# Designing a nanobody against a DUF6916 domain

The target is a DUF6916 domain-containing protein from a Burkholderiales bacterium. The site centres on a short strand, the loops at either end of it and the neighbouring strands.

Target sequence: MELDHIRAEDFEAHLGKGLELRAATTALELELVALHRLPAHGMRAQPPFSLTLRGGRDVVLGQGMVVLAHPALGPLEVFLVPIGPDARGMRYEITFN

Starting nanobody: QVQLVESGGGLVQAGGSLTLSCVASGRTFSLQAMGWFRQAPGKEREFVAAIIWSNGTTNYADSVKGRFTISRDDAKNTVYLQMNSLKPEETAVYYCAANTENFITTNSDYYDYWGQGTQVTVSS

In silico complex, binder last:
């Protein structure tokens, strides 16, 4: 699947649910906690959006390419950015831009 | 291979402060994360703090949040642990640890490299 064709709607059913991410030798389940639609810029096939995910504090992933195992779309190679903790765990962002 | 050397340990009164340093040498370009564990007599080695090199993301044990600060100096391949408001129960050997994978964890089994340790003694 080309990432330019992935839609925010492909993730809406997963809000509040776990998604598996794989980085090198580590796999984590992160909760999808928010979906943000972004202003269109015309350079992408589908409107851009971002995901906010939350994991625990016992394993914290660094910034970099990871594989998101989407239940319907299969493995997606995406760029993960840790954006700091909150009261419930470590937060991450993935942007489809 | 990578070698880690800790320094800055010593004797300090309760409520006092210390700064620990850990210098990495060798094939340091492979390091992705560095951090600190500690082991008190009769206890298991426990996580204190760690930092990811790429963007400076940190994680702290709950027992030290707000009192300890981990930081890095990329030019010197050095991490620092600033320990403020020290308590007698924080008496331990403090170990520097490093990982070549792009994550930090509280599980000591996942760190590839370890220093020899530096003693911190907090008197009451």

Numbering is sequential along each chain and follows no antibody scheme. At the start, the binder's CDR3 forms backbone hydrogen bonds with target D58, V60 and G62, while its CDR2 lies alongside. All structures and outcomes here are computed, and none has been tested by experiment. Each variant is built on, and compared with, the best design so far, called the reference. Replacements are always in the binder.

1. The first variant combines T57V and E101F. Binder T57, in CDR2, rests against target P82, and binder E101, in CDR3, grazes target A24 and T25. Swap in this pair and the nanobody is predicted to end up a much weaker binder. No reliable pose emerges. Both positions lose polar groups, which may matter, but their effects cannot be separated.

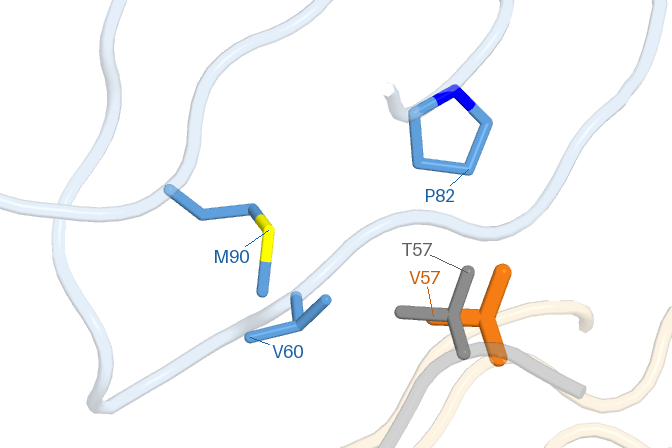
T57V near target V60, P82 and M90, with the old side chain in gray, the new one in orange and target residues in blue. Here and below, any dashes link polar atoms that lie close in one sampled model; the text counts only contacts that most of the models share.

2. Next come T57Y, N59R, N102D and I104T. Binder T57 contacts target P82, and binder N59 hydrogen-bonds to target R57. In CDR3, N102 bonds to target G62 and Q63, and I104 to target V60. Once these are in the sequence, predicted affinity is far lower. The model cannot place the binder with confidence. An arginine facing target R57 could be repelled, though any of the replacements may contribute.

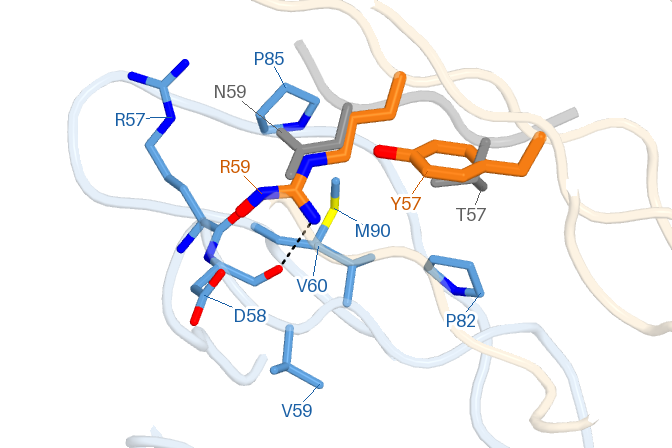
N59R and T57Y, with target R57, V60, P82 and M90.

3. This variant carries I52L, T57I, E101A and T105F. Binder I52, in CDR2, lies against target V60 and G62, and binder T105, in CDR3, hydrogen-bonds to the backbone of target D58. Binder T57 and E101 sit by target P82 and T25, respectively. With these in place, the target is predicted to be engaged worse than by the reference. The pose is uncertain, so contacts cannot explain the decline.

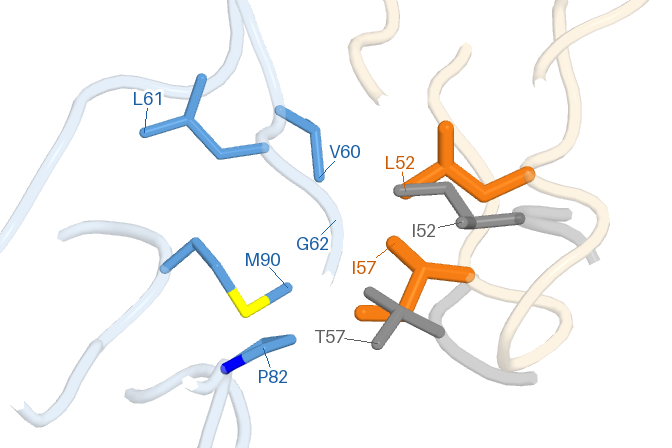
T57I and I52L, with target V60, G62 and P82.

4. T105H and T106H alter neighbouring CDR3 threonines that both hydrogen-bond to the backbone of target D58. Under this pair, predicted affinity hardly moves, and the reference stays. Binder H105 trades its hydrogen bond for packing on target V59, while H106 keeps the backbone pairing and adds a bond to the backbone of target R57. Elsewhere, binder N59 loses its bond to that arginine's side chain, and I104 loses its packing on target V60. Gains and losses plausibly cancel.

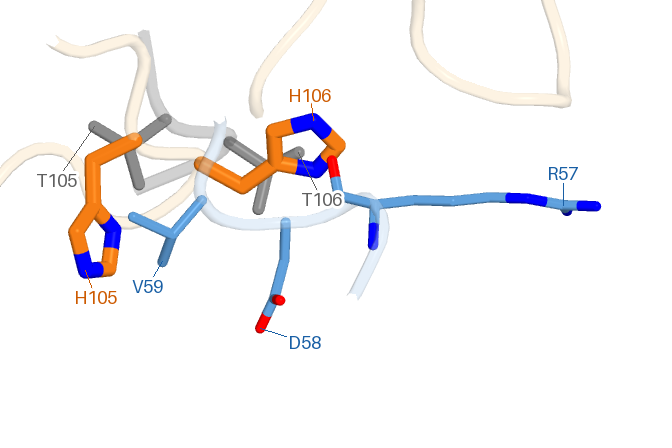
T106H and T105H, with target R57, D58 and V59.

5. Consider I52M, E101S, F103S and I104M. Binder I52 and I104 both touch target V60, binder E101 skims target A24 and T25, and binder F103, in CDR3, sits against target T26 and L61. Swap in all four and the model gives a far weaker binder. It finds no dependable pose. Serine is probably too small and polar to cover target L61, although this variant does not test that alone.

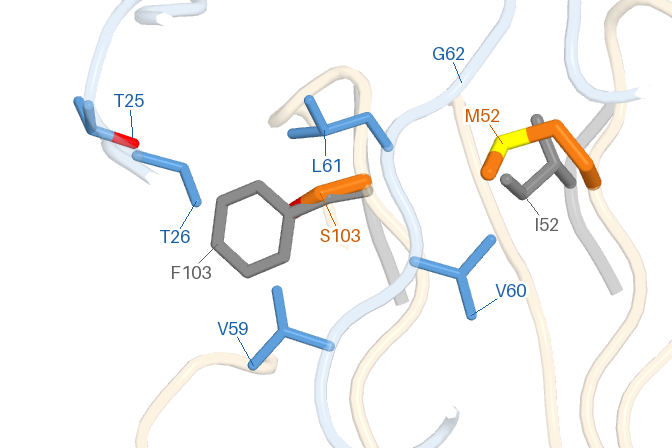
F103S and I52M, with target T26, V60, L61 and G62.

6. Here the replacements are I52N, N55P, I104L and T106L. Binder I52 and I104 contact target V60, binder T106 pairs with target D58, and binder N55, in CDR2, brushes target Q63 and P82. Once they are made, computed affinity is much lower. The binding mode is unresolved. Asparagine puts a polar group against a nonpolar patch and proline restricts the loop, so several causes are possible.

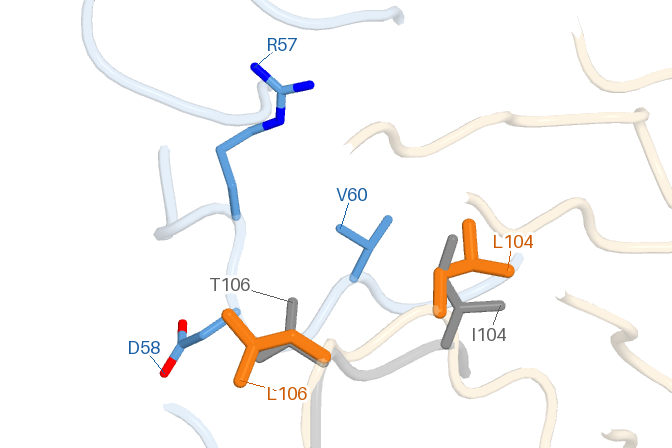
I104L and T106L laid onto the earlier design's pose, with target R57, D58 and V60.

7. T105I acts alone, on the threonine that hydrogen-bonds to the backbone of target D58. With isoleucine in place, predicted engagement is far worse than in the reference. No convincing pose remains. Isoleucine keeps threonine's branching but lacks its hydroxyl. Since the histidine variant managed without that hydrogen bond, the likelier lesson is that this position prefers some polarity.

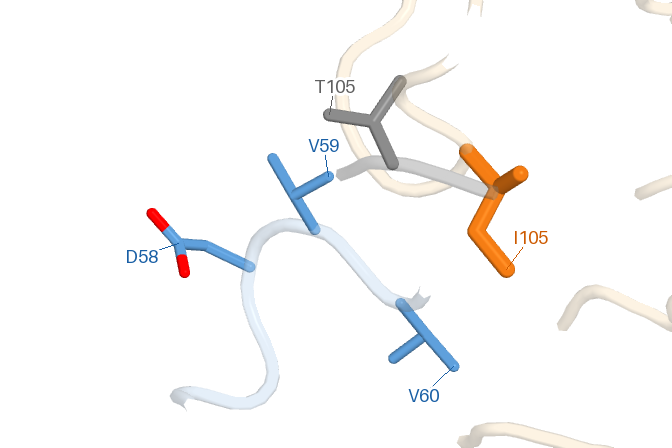
T105I laid onto the earlier design's pose, with target D58, V59 and V60.

8. I52Q, S54N, I104F and T105K arrive together. Binder I52 and I104 lie on target V60, binder T105 bonds to target D58, and binder S54, in CDR2, only just reaches target Q63. Under this set, modelled affinity moves sharply downward. There is no trustworthy pose to inspect. Changing both isoleucines may spoil the fit around target V60, but no single replacement can be blamed.

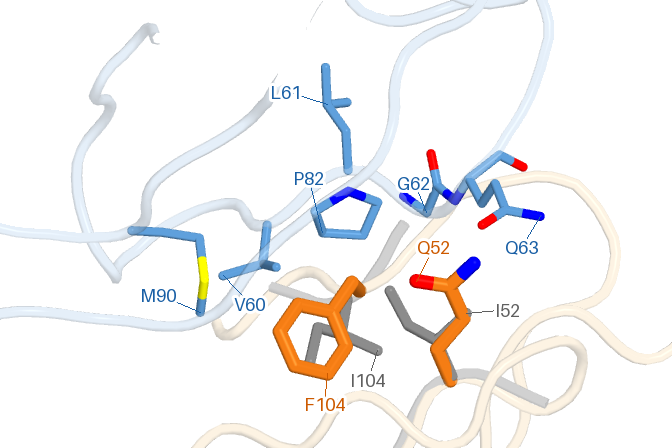
I52Q and I104F laid onto the earlier design's pose, with target V60, L61 and G62.

9. Now take S54D, N55Y, N102Y and F103L. Binder S54 and N55 lightly touch target Q63, binder N102 bonds to the backbone of target G62 and Q63, and binder F103 covers target T26 and L61. Swap these in and the expected result is a much weaker binder. The model settles on no firm pose. Tyrosine may be too bulky for the close approach to target G62, among other possible causes.

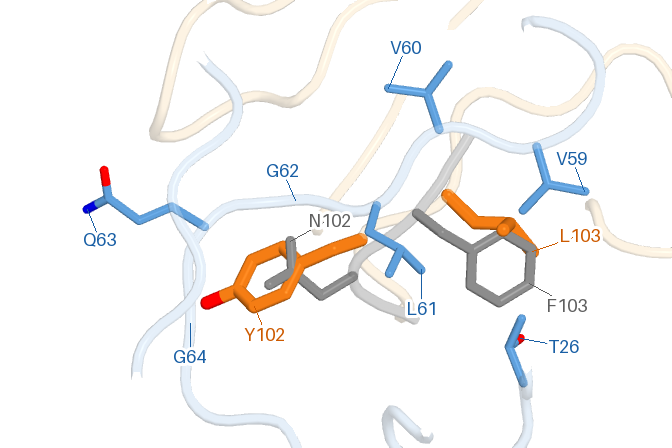
F103L and N102Y laid onto the earlier design's pose, with target T26, L61, G62 and Q63.

10. T57H changes only the CDR2 threonine resting on target P82. Once histidine is in the sequence, predicted affinity is lower. The pose becomes uncertain. A ring may fit this spot less well than a small hydroxyl-bearing side chain, though there are no reliable contacts to confirm it.

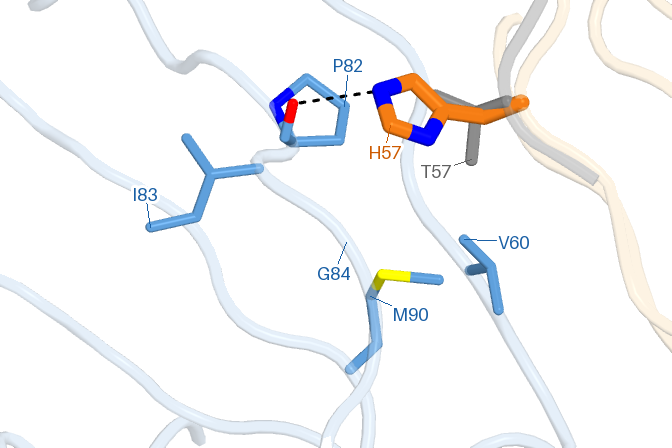
T57H, with target V60, P82 and M90.

11. N102L replaces the asparagine that pairs with target G62 and hydrogen-bonds to the backbone of target Q63. With leucine in place, the target is predicted to be engaged far worse. The binder has no well-defined placement. Leucine is close to asparagine in size but its side chain cannot form hydrogen bonds, which suggests that this stretch of target backbone needs a polar partner.

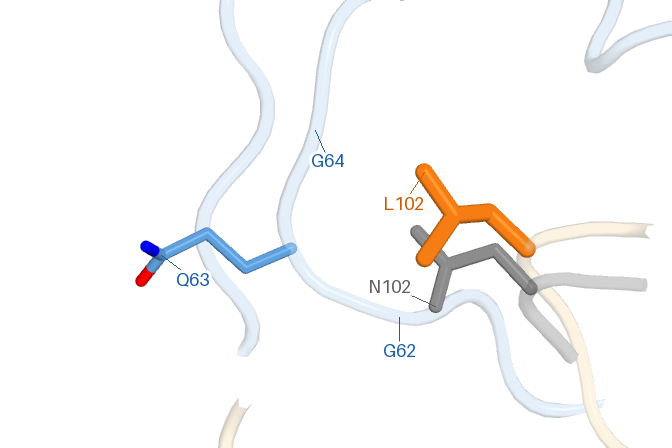
N102L, with target G62, Q63 and G64.

12. S54N is paired with F103M. Binder S54 grazes target Q63, and binder F103 lies against target T26 and L61. Under these replacements, predicted affinity moves upward, and this variant becomes the reference. Binder N54 hydrogen-bonds to the backbone of target Q63. Binder M103 keeps the ring's contacts and adds target V59, although I104 no longer packs on target V60. The longer reach of asparagine and the flexibility of methionine may each help. S54N also appeared in variant 8, so it does not guarantee a gain.

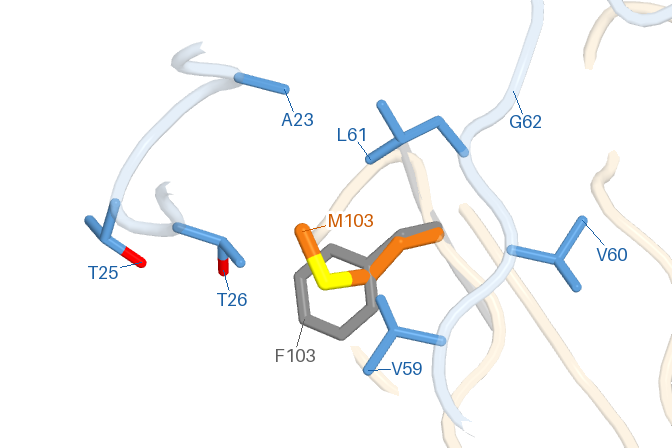
F103M, with target T26, V59 and L61.

13. N55D changes a CDR2 asparagine that, in the new reference, leans on target Q63. Swap in aspartate and the nanobody is predicted to be a stronger binder, so the replacement is kept. Binder D55 retains the packing and adds a hydrogen bond to the backbone of target Q63, while binder N102 gains one to the backbone of target G62. A carboxylate is a good acceptor for a backbone NH, which probably explains the benefit.

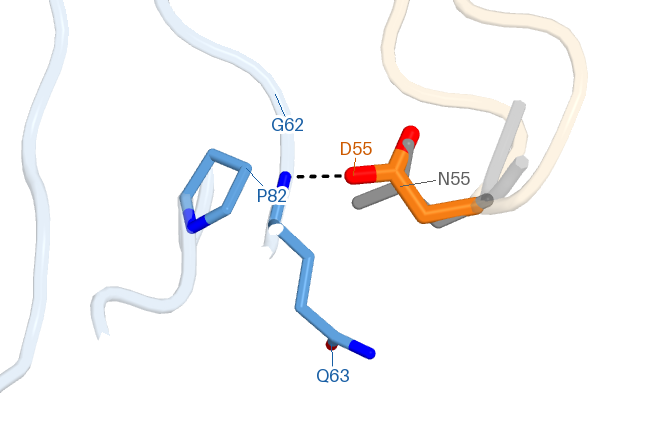
N55D, with target G62, Q63 and P82.

14. This variant brings F29S and Q32K in CDR1, N59W in CDR2 and Y110A in CDR3. Of the old residues, only binder N59 has steady contacts, bonding to target R57 and touching target V60. Once all four are in the sequence, computed affinity is higher, and all are carried forward. Binder W59 gives up the bond to the side chain of target R57 but keeps the one to its backbone, and spreads over target R57, V60, P85, G89 and M90. Binder E101 and T106 gain hydrogen bonds to target T25 and D58, respectively. The broad indole ring is a plausible source of the gain, but the other replacements, though still without steady contacts, could act through loop shape.

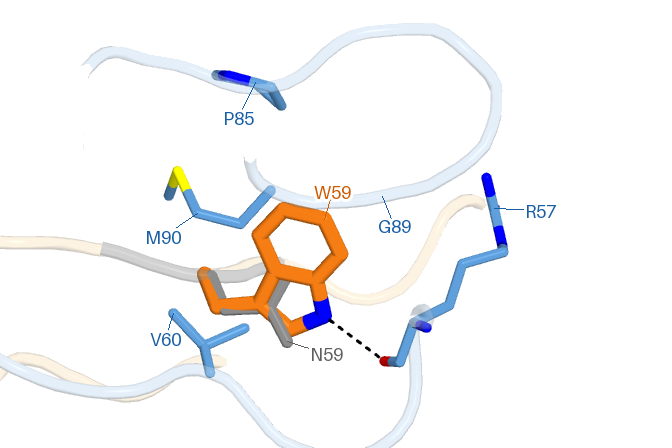
N59W, with target R57, V60, P85, G89 and M90.

15. T57I and I104L alter the binder's contact with target P82 and its backbone pairing with target V60. With both in place, modelled engagement is worse than in the reference. The new residues keep those contacts, and binder L104 even packs on target V60. However, binder D55 loses its packing on target Q63, and N102 loses a bond to the backbone of target G62. A local gain appears to be outweighed by disturbance nearby.

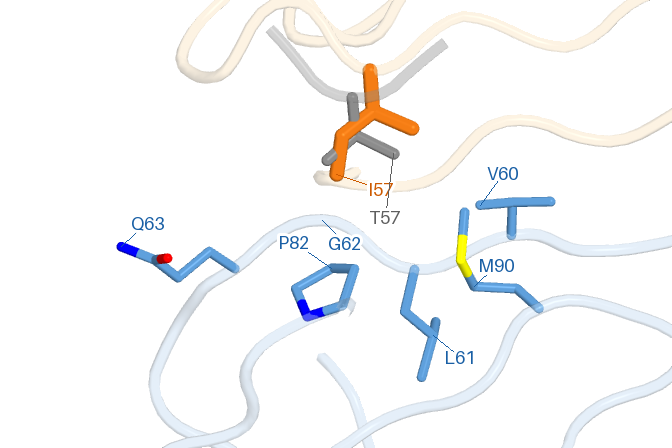
T57I, with target V60, Q63 and P82.

16. T105P and T106L replace the threonines that hydrogen-bond to target D58. Under this pair, predicted affinity falls steeply. Binder P105 makes only glancing contact with target D58 and V59. Binder L106 keeps the backbone pairing and packs on target R57 and D58, but loses the bond to the aspartate side chain. Binder W59 and N102 also lose bonds to the backbone of target R57 and G62, respectively. Proline has no backbone NH and neither new side chain is polar, which likely suits this charged loop poorly.

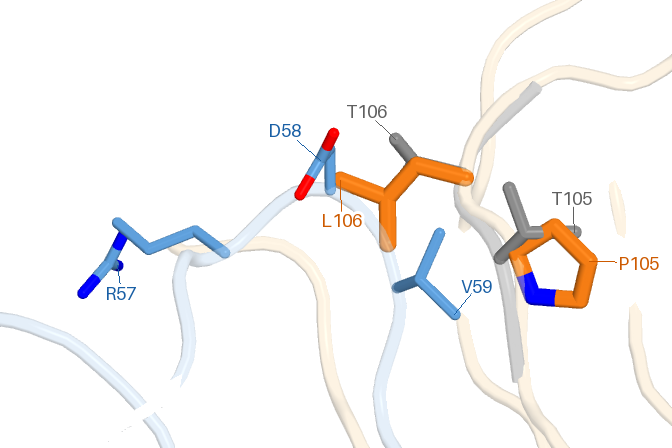
T106L and T105P, with target R57, D58 and V59.

17. T106W changes only the threonine that bonds to both the backbone and the side chain of target D58. Swap in tryptophan and the prediction is a weaker binder. Binder W106 keeps the backbone pairing and lies against target R57 and D58, but the side-chain hydrogen bond disappears, and binder M103 loses contact with target V59. The extra bulk apparently does not repay these losses.

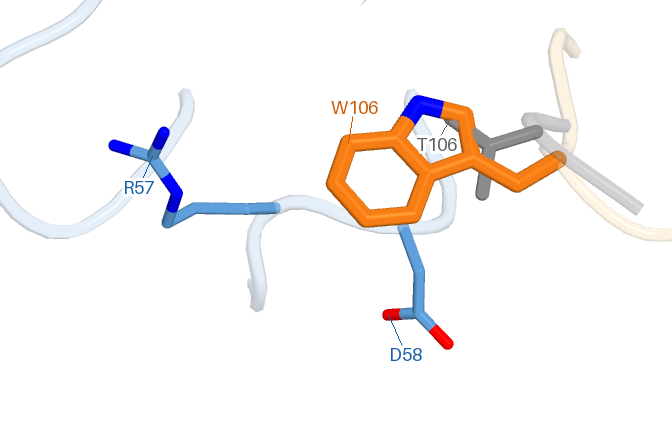
T106W, with target R57 and D58.

The best design overall is variant 14, which carries F29S, Q32K, S54N, N55D, N59W, F103M and Y110A. It is predicted to bind far better than the starting nanobody, and its interface is modelled with confidence.

Final sequence: QVQLVESGGGLVQAGGSLTLSCVASGRTSSLKAMGWFRQAPGKEREFVAAIIWNDGTTWYADSVKGRFTISRDDAKNTVYLQMNSLKPEETAVYYCAANTENMITTNSDAYDYWGQGTQVTVSS

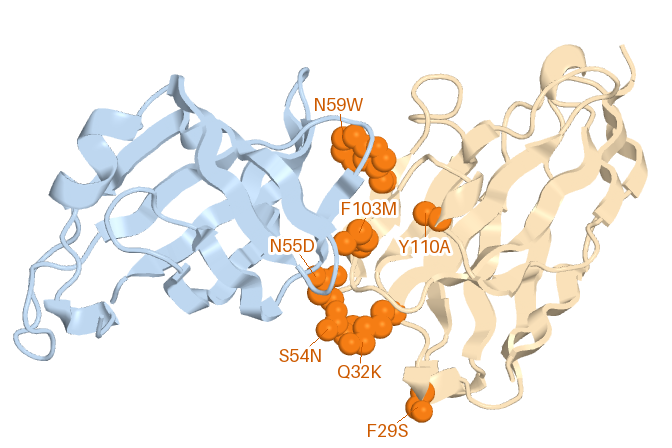
The whole final complex, with the target in pale blue, the binder in pale orange and the side chains that differ from the start as orange spheres.

What does this target want from a binder? The predictions favor a CDR3 whose backbone at positions 102, 104 and 106 pairs with target G62, V60 and D58, with small polar side chains at the ends of that stretch. That means asparagine at binder 102 and threonine at 105 and 106, although a pair of histidines there is tolerated. Aspartate at binder 55 suits the backbone of target Q63. In the final model, binder E101 also bonds to target T25, and framework D62 forms a salt bridge with target R57.

Nonpolar contact is favored at binder 103, where methionine lies over target T26, V59 and L61, and at binder 59, where tryptophan reaches from target V60 to P85 and M90. Both arrived with other replacements, so their individual credit is uncertain. Binder I52, T57 and I104 are best retained, since every variant that changed them fared worse, though only position 57 was tested alone. The predictions argue most directly against leucine at binder 102, isoleucine at 105, tryptophan at 106 and histidine at 57.